# Antibody Fv design against a DUF3006 domain-containing protein

The target is a DUF3006 domain-containing protein from Bacillota, or possibly one domain of it. Its site spans several strands and adjoining loops, mixing hydrophobic side chains with acidic and basic ones.

Target sequence: MGDLINYLYHDVIIIDTDNNEWHGHVALFDPSEDNDNGEDSIAIRTPQKKGVLIEFSESEIKSIKKD

Starting Fv: VH: QVQLVQSGAEVKKPGASVKVSCKASGYYSTDLYINWVRQATGQGLEWMGGMDPAEGDPGYAQKFQGRVTMTTNTAISTAYMELSSLRSEDTAVYYCVRARFRPSGGGYESHLGPWGQGTLVTVSS VL: QSVLTQPPSASGTPGQRVTISCSGSSSNIGGNSVSWYQQLPGTAPKLLIYSSNKRPSGVPDRFSGSKSGTSASLAIGGLQSEDEADYYCAAQAGRDSTYMVFGGGTRLTVL

The two are predicted to dock like this:
């Protein structure tokens, strides 16, 4: 998967572990020591769900690529 | 680590407005999803709304529609909650809190933390 | 009153196991995960359980959560005096799950 920090401020396509496809802009990265589950995480801003940032931990991401 | 520091206590008269600030620091990002929660003395927690600072399109609880405005100034990492037409029952501690919103089990989850220290707003005639 | 229903109080003695219920509906708990918050007197709430049954780092394993249907439960095993606090459940609510609702809170007394 690679380090999630490399996607910060990039547009991405995420396939989550439920096989949903998300298109968004990575607005935030949290290192594992700042997260409740001990994993690195990113948060995206997406038109698929306006008004929130959607958070994905490493284990919730099946694949991620720059868009 | 993210820390949220709120503005100080306010005393207001009925009919006035109050604007509470919430400055984020420690993790050098202005793009936190911030929620606001209040708690009247001896009462439970009440969700007021949440806002992505870059969207400018907050989600408000229906009870506060028309009286609450949530805004951000991303240049200084600060969120604001303004409540107008104050009444005595608006006397409460107002918290800002980071919300972590995500898909979970076919639905969604948001869990809250870290919290600001709270801002007491007293509305008295 | 509150959208999620909790008993207003609960009690136990040190070493006992106590459970706190949280009752909702299909539009909140039925479709969404539950979080629990502990609030010690004079402090802001603290996350205790997320994703219905997961503990943040630093929360003792004597705290556990579960969800079934439209209800959730917090269990506290090996009750200690420092567990005396208010406990709140919360879940996303609404058609697209955009807002949160809280339970009315349960005051736990350790006798």
């Amino acid at each position: 998967m690679g380090d999630l920090i490399n996607y910060l401020y990039h547009d991405v396509i995420i396939i989550d572990t439920d096989n949903n496809e998300w298109h968004g802009h990575v607005a935030l990265f949290d290192p594992s020591e700042d997260n409740d589950n001990g994993e690195d995480s990113i948060a995206i801003r997406t038109p698929q769900k306006k008004g929130v940032l959607i958070e994905f931990s490493e284990s919730e991401i099946k694949s991620i690529k720059k868009d | 680590q993210v820390q949220l520091v709120q503005s100080g206590a306010e005393v207001k008269k009925p009919g006035a407005s109050v604007k509470v600030s919430c400055k984020a620091s420690g993790y050098y990002s202005t793009d936190l999803y911030i929620n606001w929660v209040r708690q009247a003395t001896g009462q439970g927690l009440e969700w007021m709304g949440g806002m992505d600072p870059a969207e400018g399109d907050p989600g408000y609880a229906q009870k506060f529609q028309g009286r609450v405005t949530m805004t951000t100034n991303t240049a200084i990492s600060t969120a604001y909650m303004e409540l107008s037409s104050l009444r005595s029952e608006d006397t409460a501690v107002y918290y800002c809190v980071r919300a972590r919103f995500r898909p979970s089990g076919g639905g969604y989850e948001s869990h809250l933390g870290p919290w600001g220290q709270g801002t007491l707003v007293t509305v008295s005639s | 009153q509150s959208v999620l229903t909790q008993p207003p109080s609960a009690s136990g003695t040190p070493g006992q196991r106590v459970t706190i219920s949280c009752s909702g509906s299909s539009s909140n708990i039925g479709g969404n995960s539950v979080s629990w918050y502990q609030q010690l007197p004079g402090t802001a709430p603290k996350l205790l359980i997320y994703s219905s049954n997961k503990r943040p780092s630093g929360v003792p394993d004597r705290f556990s959560g579960s969800k079934s249907g439209t209800s959730a439960s917090l269990a506290i095993g090996g009750l200690q005096s420092e567990d005396e606090a208010d406990y709140y459940c919360a879940a996303q609510a609404g058609r697209d799950s955009t807002y949160m609702v809280f339970g009315g809170g349960t005051r736990l007394t350790v006798l």

All structures and outcomes here come from computer prediction, not from experiment. The prefixes H: and L: mark the binder's heavy and light chains, each numbered sequentially, and unprefixed residues belong to the target. Each mutant is built on and compared with the baseline, the best design so far.

1. The first mutant changes H:Tyr28 to Ser (CDR-H1), H:Asp52 to Leu (CDR-H2) and H:Pro103 to Ala (CDR-H3). The tyrosine has no steady contact, the aspartate pairs with Arg45 and touches Leu53, and the proline rests on Trp22 and Ile54. The mutant ranks higher and becomes the baseline. H:Leu52 lies against Gly51, Val52 and Leu53, H:Ala103 keeps Trp22, and H:Ser28 stays free. Leucine plausibly suits this hydrophobic patch, though no substitution is tested alone.

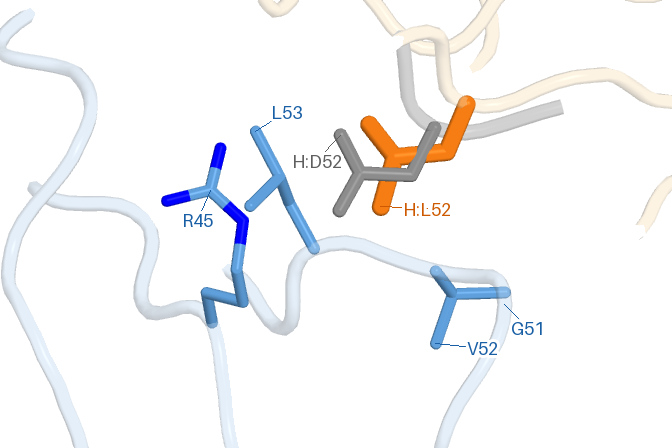
H:Asp52 to Leu beside Arg45, Gly51, Val52 and Leu53, with the old side chain gray, the new one orange and target residues blue. Only one of the repeated predictions is pictured each time, with dashes for its possible hydrogen bonds; the text goes by what most predictions agree on, which may be fewer bonds.

2. In CDR-H3, H:Arg100 goes to Phe and H:Arg102 to Lys. H:Arg100 forms salt bridges with Asp30 and Glu55 and hydrogen bonds with Asp34 and Asn35, while H:Arg102 engages Glu55, Ser57 and Glu60. The result is far inferior by the score. Lysine keeps the salt bridges at 102, but phenylalanine offers only nonpolar contact with Leu28, Ala43 and Glu55. Leaving this acidic cluster without its arginine is the likelier cost.

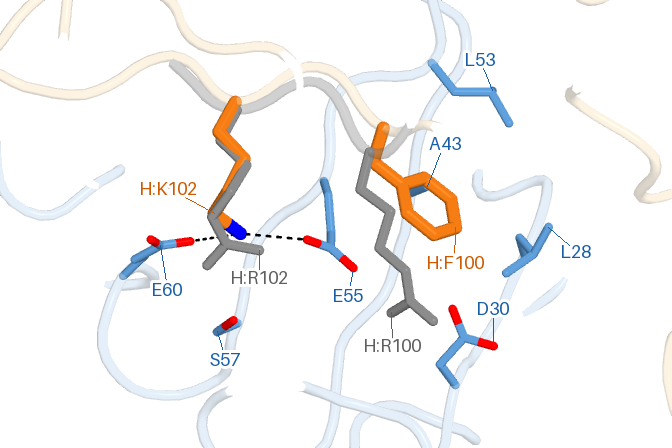
H:Arg100 to Phe and H:Arg102 to Lys, with Asp30, Glu55 and Glu60.

3. Next come H:Ser29 to Leu, H:Gly106 to Pro and, in CDR-L3, L:Asp96 to Asn. The serine grazes Leu28, the glycine grazes Asp18, and the aspartate's backbone hydrogen-bonds to Lys49. By the model, this mutant is less likely to bind. H:Leu29 finds no partner, H:Pro106 only brushes Asn20, Trp22 and Lys49, and L:Asn96 loses the hydrogen bond. A looser hold on Lys49 may contribute.

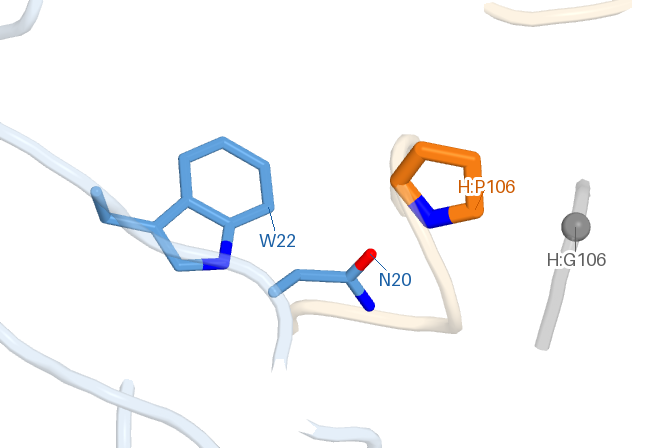
H:Gly106 to Pro near Asn20 and Trp22, with the old binder laid onto the new pose.

4. This mutant combines H:Tyr33 to Phe, H:Arg100 to His, H:Ala103 to Pro and L:Asp96 to Gly. The old residues touch Val52, the acidic cluster, Trp22 and Lys49, respectively. It ranks lower. H:Phe33 keeps Val52 and H:Pro103 adds Ile54 and Phe56, but L:Gly96 hardly reaches Lys49 and H:His100 holds only Glu55. Shorter and mostly neutral, histidine probably cannot span the cluster as arginine does.

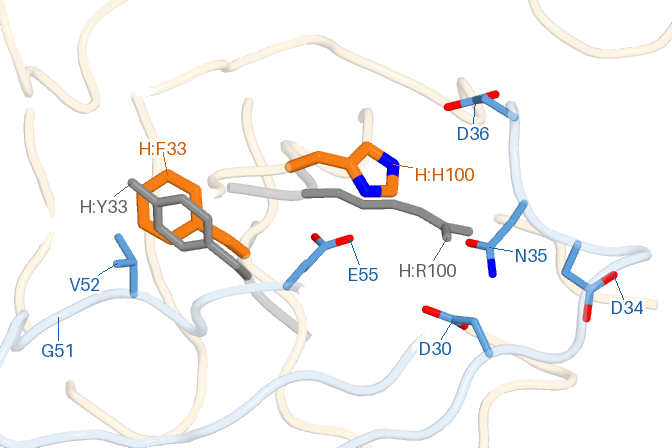
H:Arg100 to His and H:Tyr33 to Phe, with Asp30, Asn35, Val52 and Glu55.

5. The substitutions are H:Tyr27 to Trp, H:Ser29 to Tyr and H:Ser104 to Lys. H:Tyr27 touches Leu28 and bonds to the Phe29 backbone, H:Ser29 grazes Leu28, and H:Ser104 bonds to Glu60. The score rates the mutant inferior. H:Tyr29 reaches Leu8 and Phe29, but H:Trp27 disengages and H:Lys104 merely skims Asp18. The added bulk apparently fails to repay the lost hydrogen bonds.

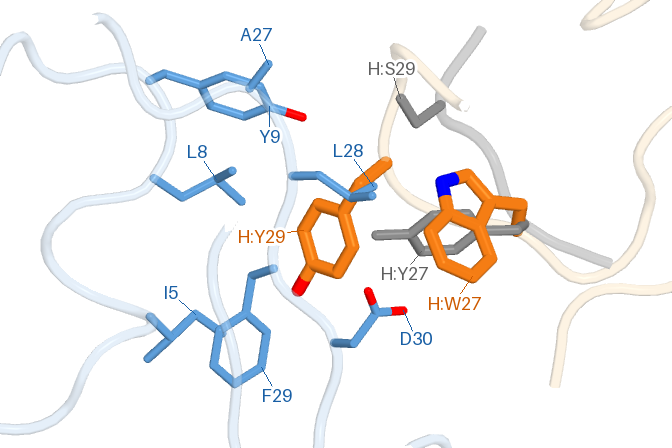
H:Tyr27 to Trp and H:Ser29 to Tyr beside Leu8, Leu28 and Phe29.

6. H:Asp31, which touches Ala27 and pairs with Arg45, goes to Glu, and H:His111, at the fringe of Asp36, goes to Tyr. This mutant is superior by the score and becomes the baseline. Glutamate keeps the same partners, and tyrosine hydrogen-bonds to Asp36. Elsewhere, H:Ser28 gains bonds to Tyr9 and the Phe29 backbone, and H:Val2 meets Asp34. The benefit may lie in this wider resettling as much as in either side chain.

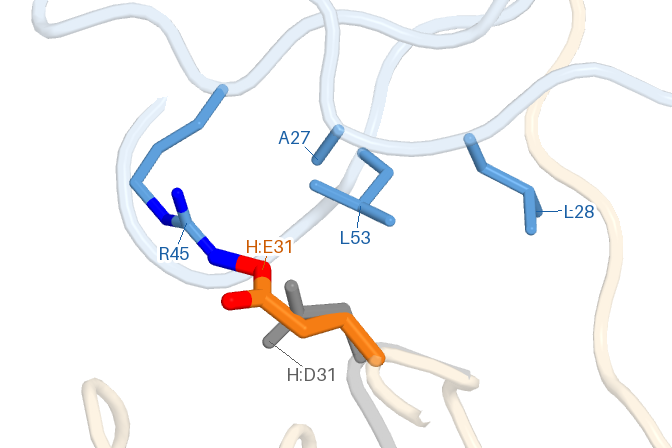
H:Asp31 to Glu with Ala27, Leu28, Arg45 and Leu53.

7. Here H:Ser29 goes to Glu, H:Glu55 to Gln, H:Arg100 to His and H:Tyr111 to Asn. The old residues hold Ala27 and Leu28, Arg45, the acidic cluster and Asp36, respectively. The mutant ranks far lower. H:Glu29 and H:Asn111 disengage, H:Gln55 touches Arg45 without a salt bridge, and H:His100 again keeps only Glu55. H:Ser28 also loses its hydrogen bonds. The arginine is a likely factor among several.

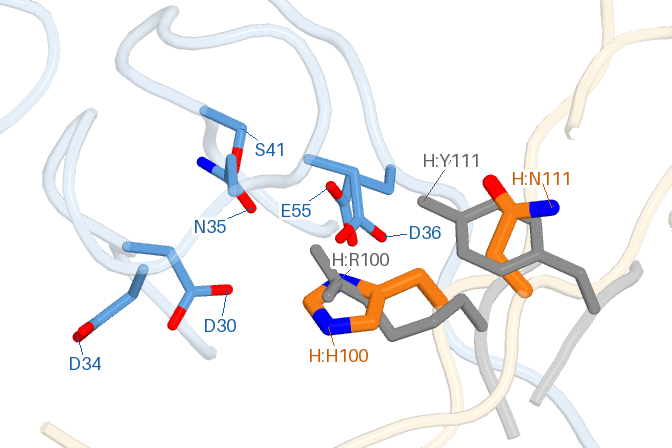
H:Arg100 to His and H:Tyr111 to Asn, with Asp30, Asn35, Asp36 and Glu55.

8. The changes are H:Ser28 to Ala, H:Tyr33 to Glu and L:Asp96 to Thr. The serine bonds to Tyr9 and Phe29, the tyrosine grazes Gly51 and Val52, and the aspartate pairs with Lys49. The model finds binding much less likely. H:Ala28 loses its hydrogen bonds and L:Thr96 leaves Lys49. H:Glu33 touches Val52 and bonds to the Leu53 backbone, but a charge may sit poorly on that hydrophobic patch.

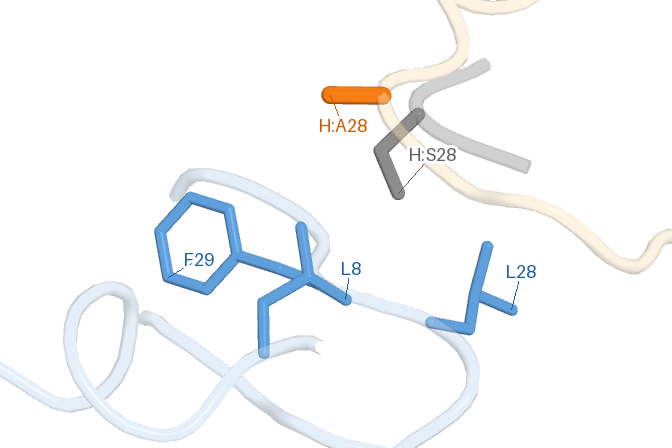
H:Ser28 to Ala beside Leu8, Leu28 and Phe29.

9. H:Tyr111 goes to Arg and L:Ser57 (CDR-L2) to Asn. Both old residues hydrogen-bond to Asp36, the serine backbone to backbone. The pair ranks lower. L:Asn57 preserves that bond, and H:Arg111 forms salt bridges with Asp36 and Glu55, while H:Arg98 loses Glu55. The new arginine may simply compete for an acid that already has partners.

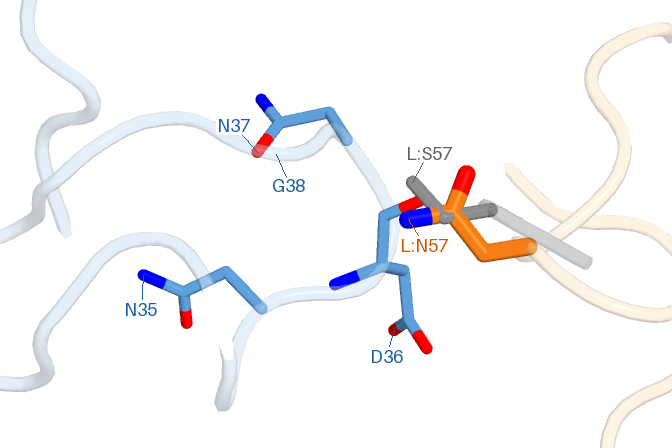
L:Ser57 to Asn beside Asn35, Asp36, Asn37 and Gly38.

10. This mutant carries H:Glu31 to Tyr, H:Arg98 to Thr, H:Gly106 to Leu and L:Pro56 to Arg. H:Glu31 pairs with Arg45 and H:Arg98 with Asp30 and Glu55, while the glycine skims Asn20, Trp22 and Lys49 and the proline rests on Asp36. By the score it is far inferior. H:Tyr31 lies on Ala27, Leu28 and Leu53, and H:Thr98 and H:Leu106 have no steady contact. L:Arg56 pairs with Asp36, which apparently cannot offset the lost salt bridges.

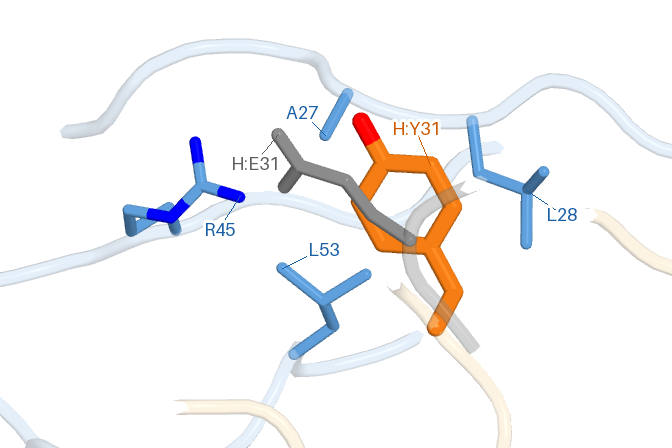
H:Glu31 to Tyr with Ala27, Leu28, Arg45 and Leu53.

11. H:Ser28 goes to Phe, H:Tyr108 to Ile and L:Ser57 to His. The serines make their hydrogen bonds as before, and the tyrosine covers Lys49, Val52 and Ile54. Predicted binding becomes less likely. L:His57 keeps the Asp36 bond, but H:Phe28 only brushes Leu28 and Phe29, H:Ile108 drops Val52, and H:Leu52 leaves its patch. A bulky ring probably cannot replace serine's close polar fit.

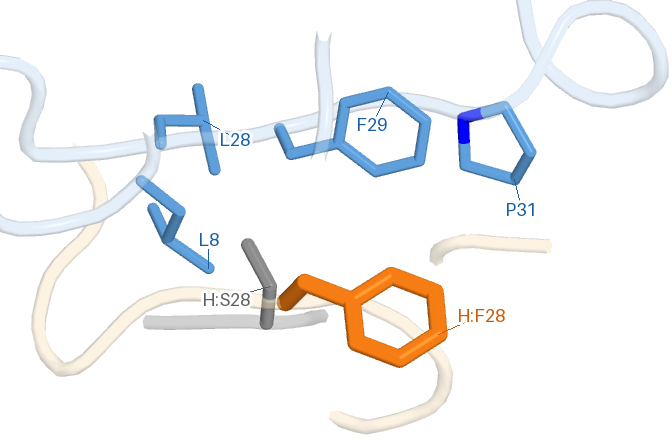
H:Ser28 to Phe near Leu8, Leu28, Phe29 and Pro31.

12. In CDR-H3, H:Tyr108, on Lys49, Val52 and Ile54, goes to Arg, and H:Tyr111, bonded to Asp36, goes to Ser. The mutant ranks about level, so the baseline stays. H:Arg108 has no steady contact and H:Ser111 scarcely reaches Asp36. Neither tyrosine seems essential, perhaps because new contacts, such as H:Phe101 with Lys49, compensate.

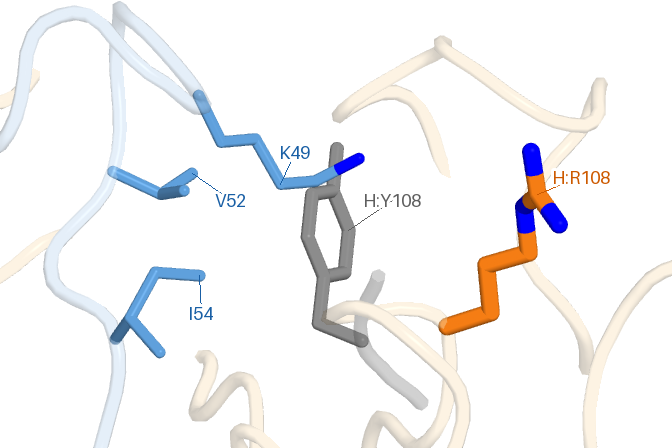
H:Tyr108 to Arg with Lys49, Val52 and Ile54.

13. H:Glu55, paired with Arg45, goes to His, and H:Phe101, which touches Val52 and bonds backbone to backbone with Glu55, goes to Leu. The mutant is inferior by the score. Leucine keeps these contacts, histidine touches Arg45 without a salt bridge, and H:Ser28 loses Tyr9. The smaller side chain at 101 may fit less well, but the contacts do not settle the cause.

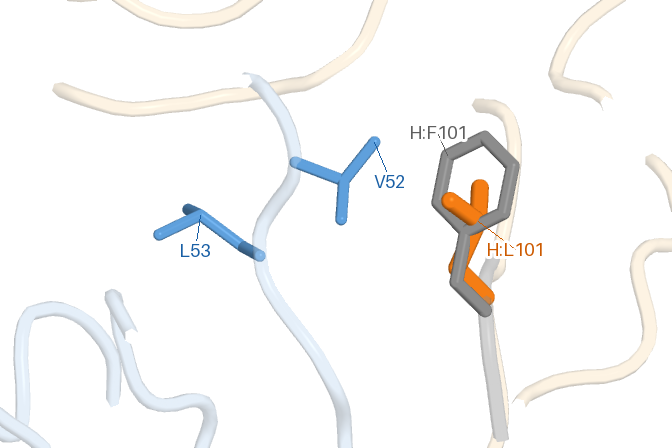
H:Phe101 to Leu beside Val52 and Leu53.

14. The substitutions are H:Leu52 to Ser, H:Glu55 to Arg and H:Tyr111 to Ser, replacing partners of Val52 and Leu53, of Arg45 and of Asp36. By the model, binding is about as likely as before, and the baseline stays. H:Ser52 bonds to the Gly51 backbone, while H:Arg55 and H:Ser111 disengage. The Arg45 salt bridge from position 55 thus looks dispensable, and a hydrogen bond may stand in for leucine's packing.

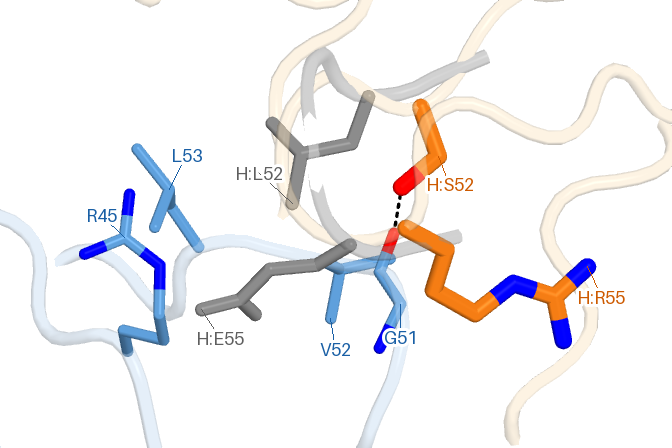
H:Leu52 to Ser and H:Glu55 to Arg, with Arg45, Gly51, Val52 and Leu53.

15. This mutant has H:Glu31 to Asp, H:Ala54 to Ser, H:Arg102 to Leu and H:Ser110 to Ala. The glutamate touches Ala27 and pairs with Arg45, the arginine pairs with Glu60, and the others have no steady contact. It ranks higher and becomes the baseline. H:Asp31 keeps Arg45 and touches Leu53, H:Ser54 meets Arg45, H:Leu102 lies along Glu55, and H:Ala110 stays free. Closer packing may outweigh the lost Glu60 salt bridge, though the credit cannot be divided.

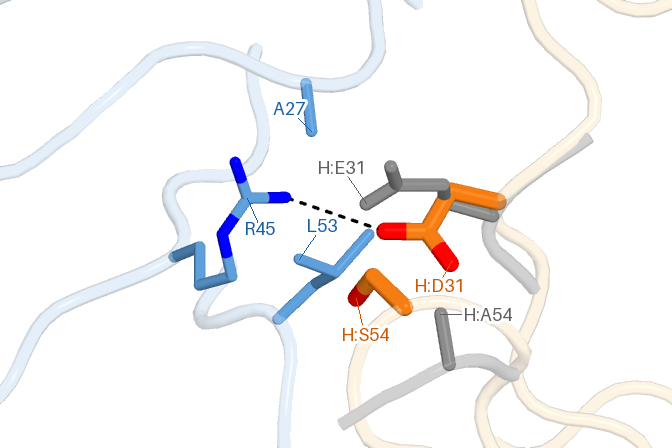
H:Glu31 to Asp and H:Ala54 to Ser, with Ala27, Arg45 and Leu53.

16. H:Tyr27 goes to Ser, H:Ser28 to Gly, H:Arg100 to Asn and H:Gly107 to Glu. The tyrosine grazes Asp30, the serine holds Tyr9 and Phe29, the arginine engages the acidic cluster, and the glycine skims Trp22 and Lys49. The mutant ranks far lower. The model cannot place it with confidence, so its contacts are unknown. Removing anchors from CDR-H1 and CDR-H3 together is a plausible cause.

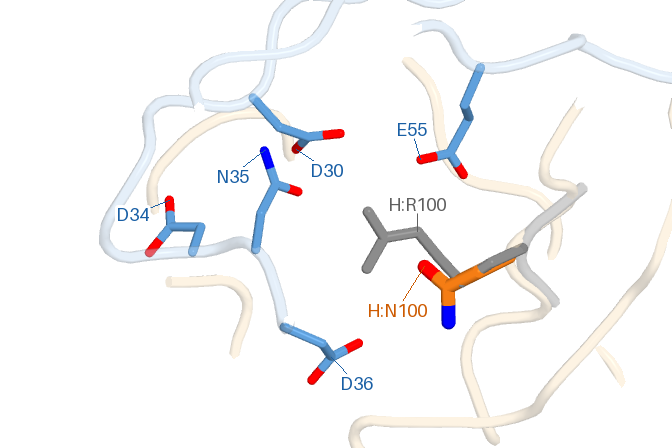
H:Arg100 to Asn with Asp30, Asp34, Asn35, Asp36 and Glu55, the mutant laid onto the earlier design's pose.

The best design overall is mutant 15, which builds on mutants 1 and 6. It ranks far higher than the start, and its interface is predicted with confidence.

Final Fv: VH: QVQLVQSGAEVKKPGASVKVSCKASGYSSTDLYINWVRQATGQGLEWMGGMLPSEGDPGYAQKFQGRVTMTTNTAISTAYMELSSLRSEDTAVYYCVRARFLASGGGYEAYLGPWGQGTLVTVSS VL: QSVLTQPPSASGTPGQRVTISCSGSSSNIGGNSVSWYQQLPGTAPKLLIYSSNKRPSGVPDRFSGSKSGTSASLAIGGLQSEDEADYYCAAQAGRDSTYMVFGGGTRLTVL

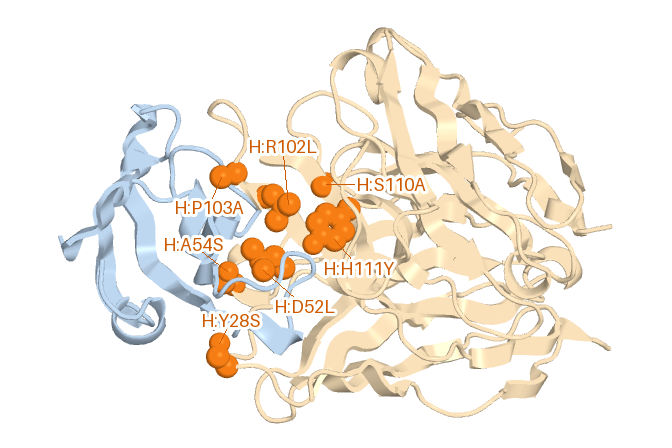
The final complex, with the target pale blue, the binder pale orange and side chains that differ from the start as orange spheres.

The predictions favor arginines at H:98 and H:100, facing Asp30 and Glu55. Every mutant that replaces either ranks lower, although always alongside other substitutions. They also favor a small hydrogen-bonding serine at H:28 by Tyr9 and Phe29, and acids at H:31 for Arg45 and L:96 for Lys49. H:Phe101 covers Val52, while the backbones of H:101 and H:103 bond to Glu55 and that of L:57 to Asp36. Positions H:52, H:55, H:108 and H:111 appear more tolerant, and H:102 needs no charge. The predictions argue against bulky residues at H:28 and H:29, a charge at H:33, and extra arginines aimed at Asp36.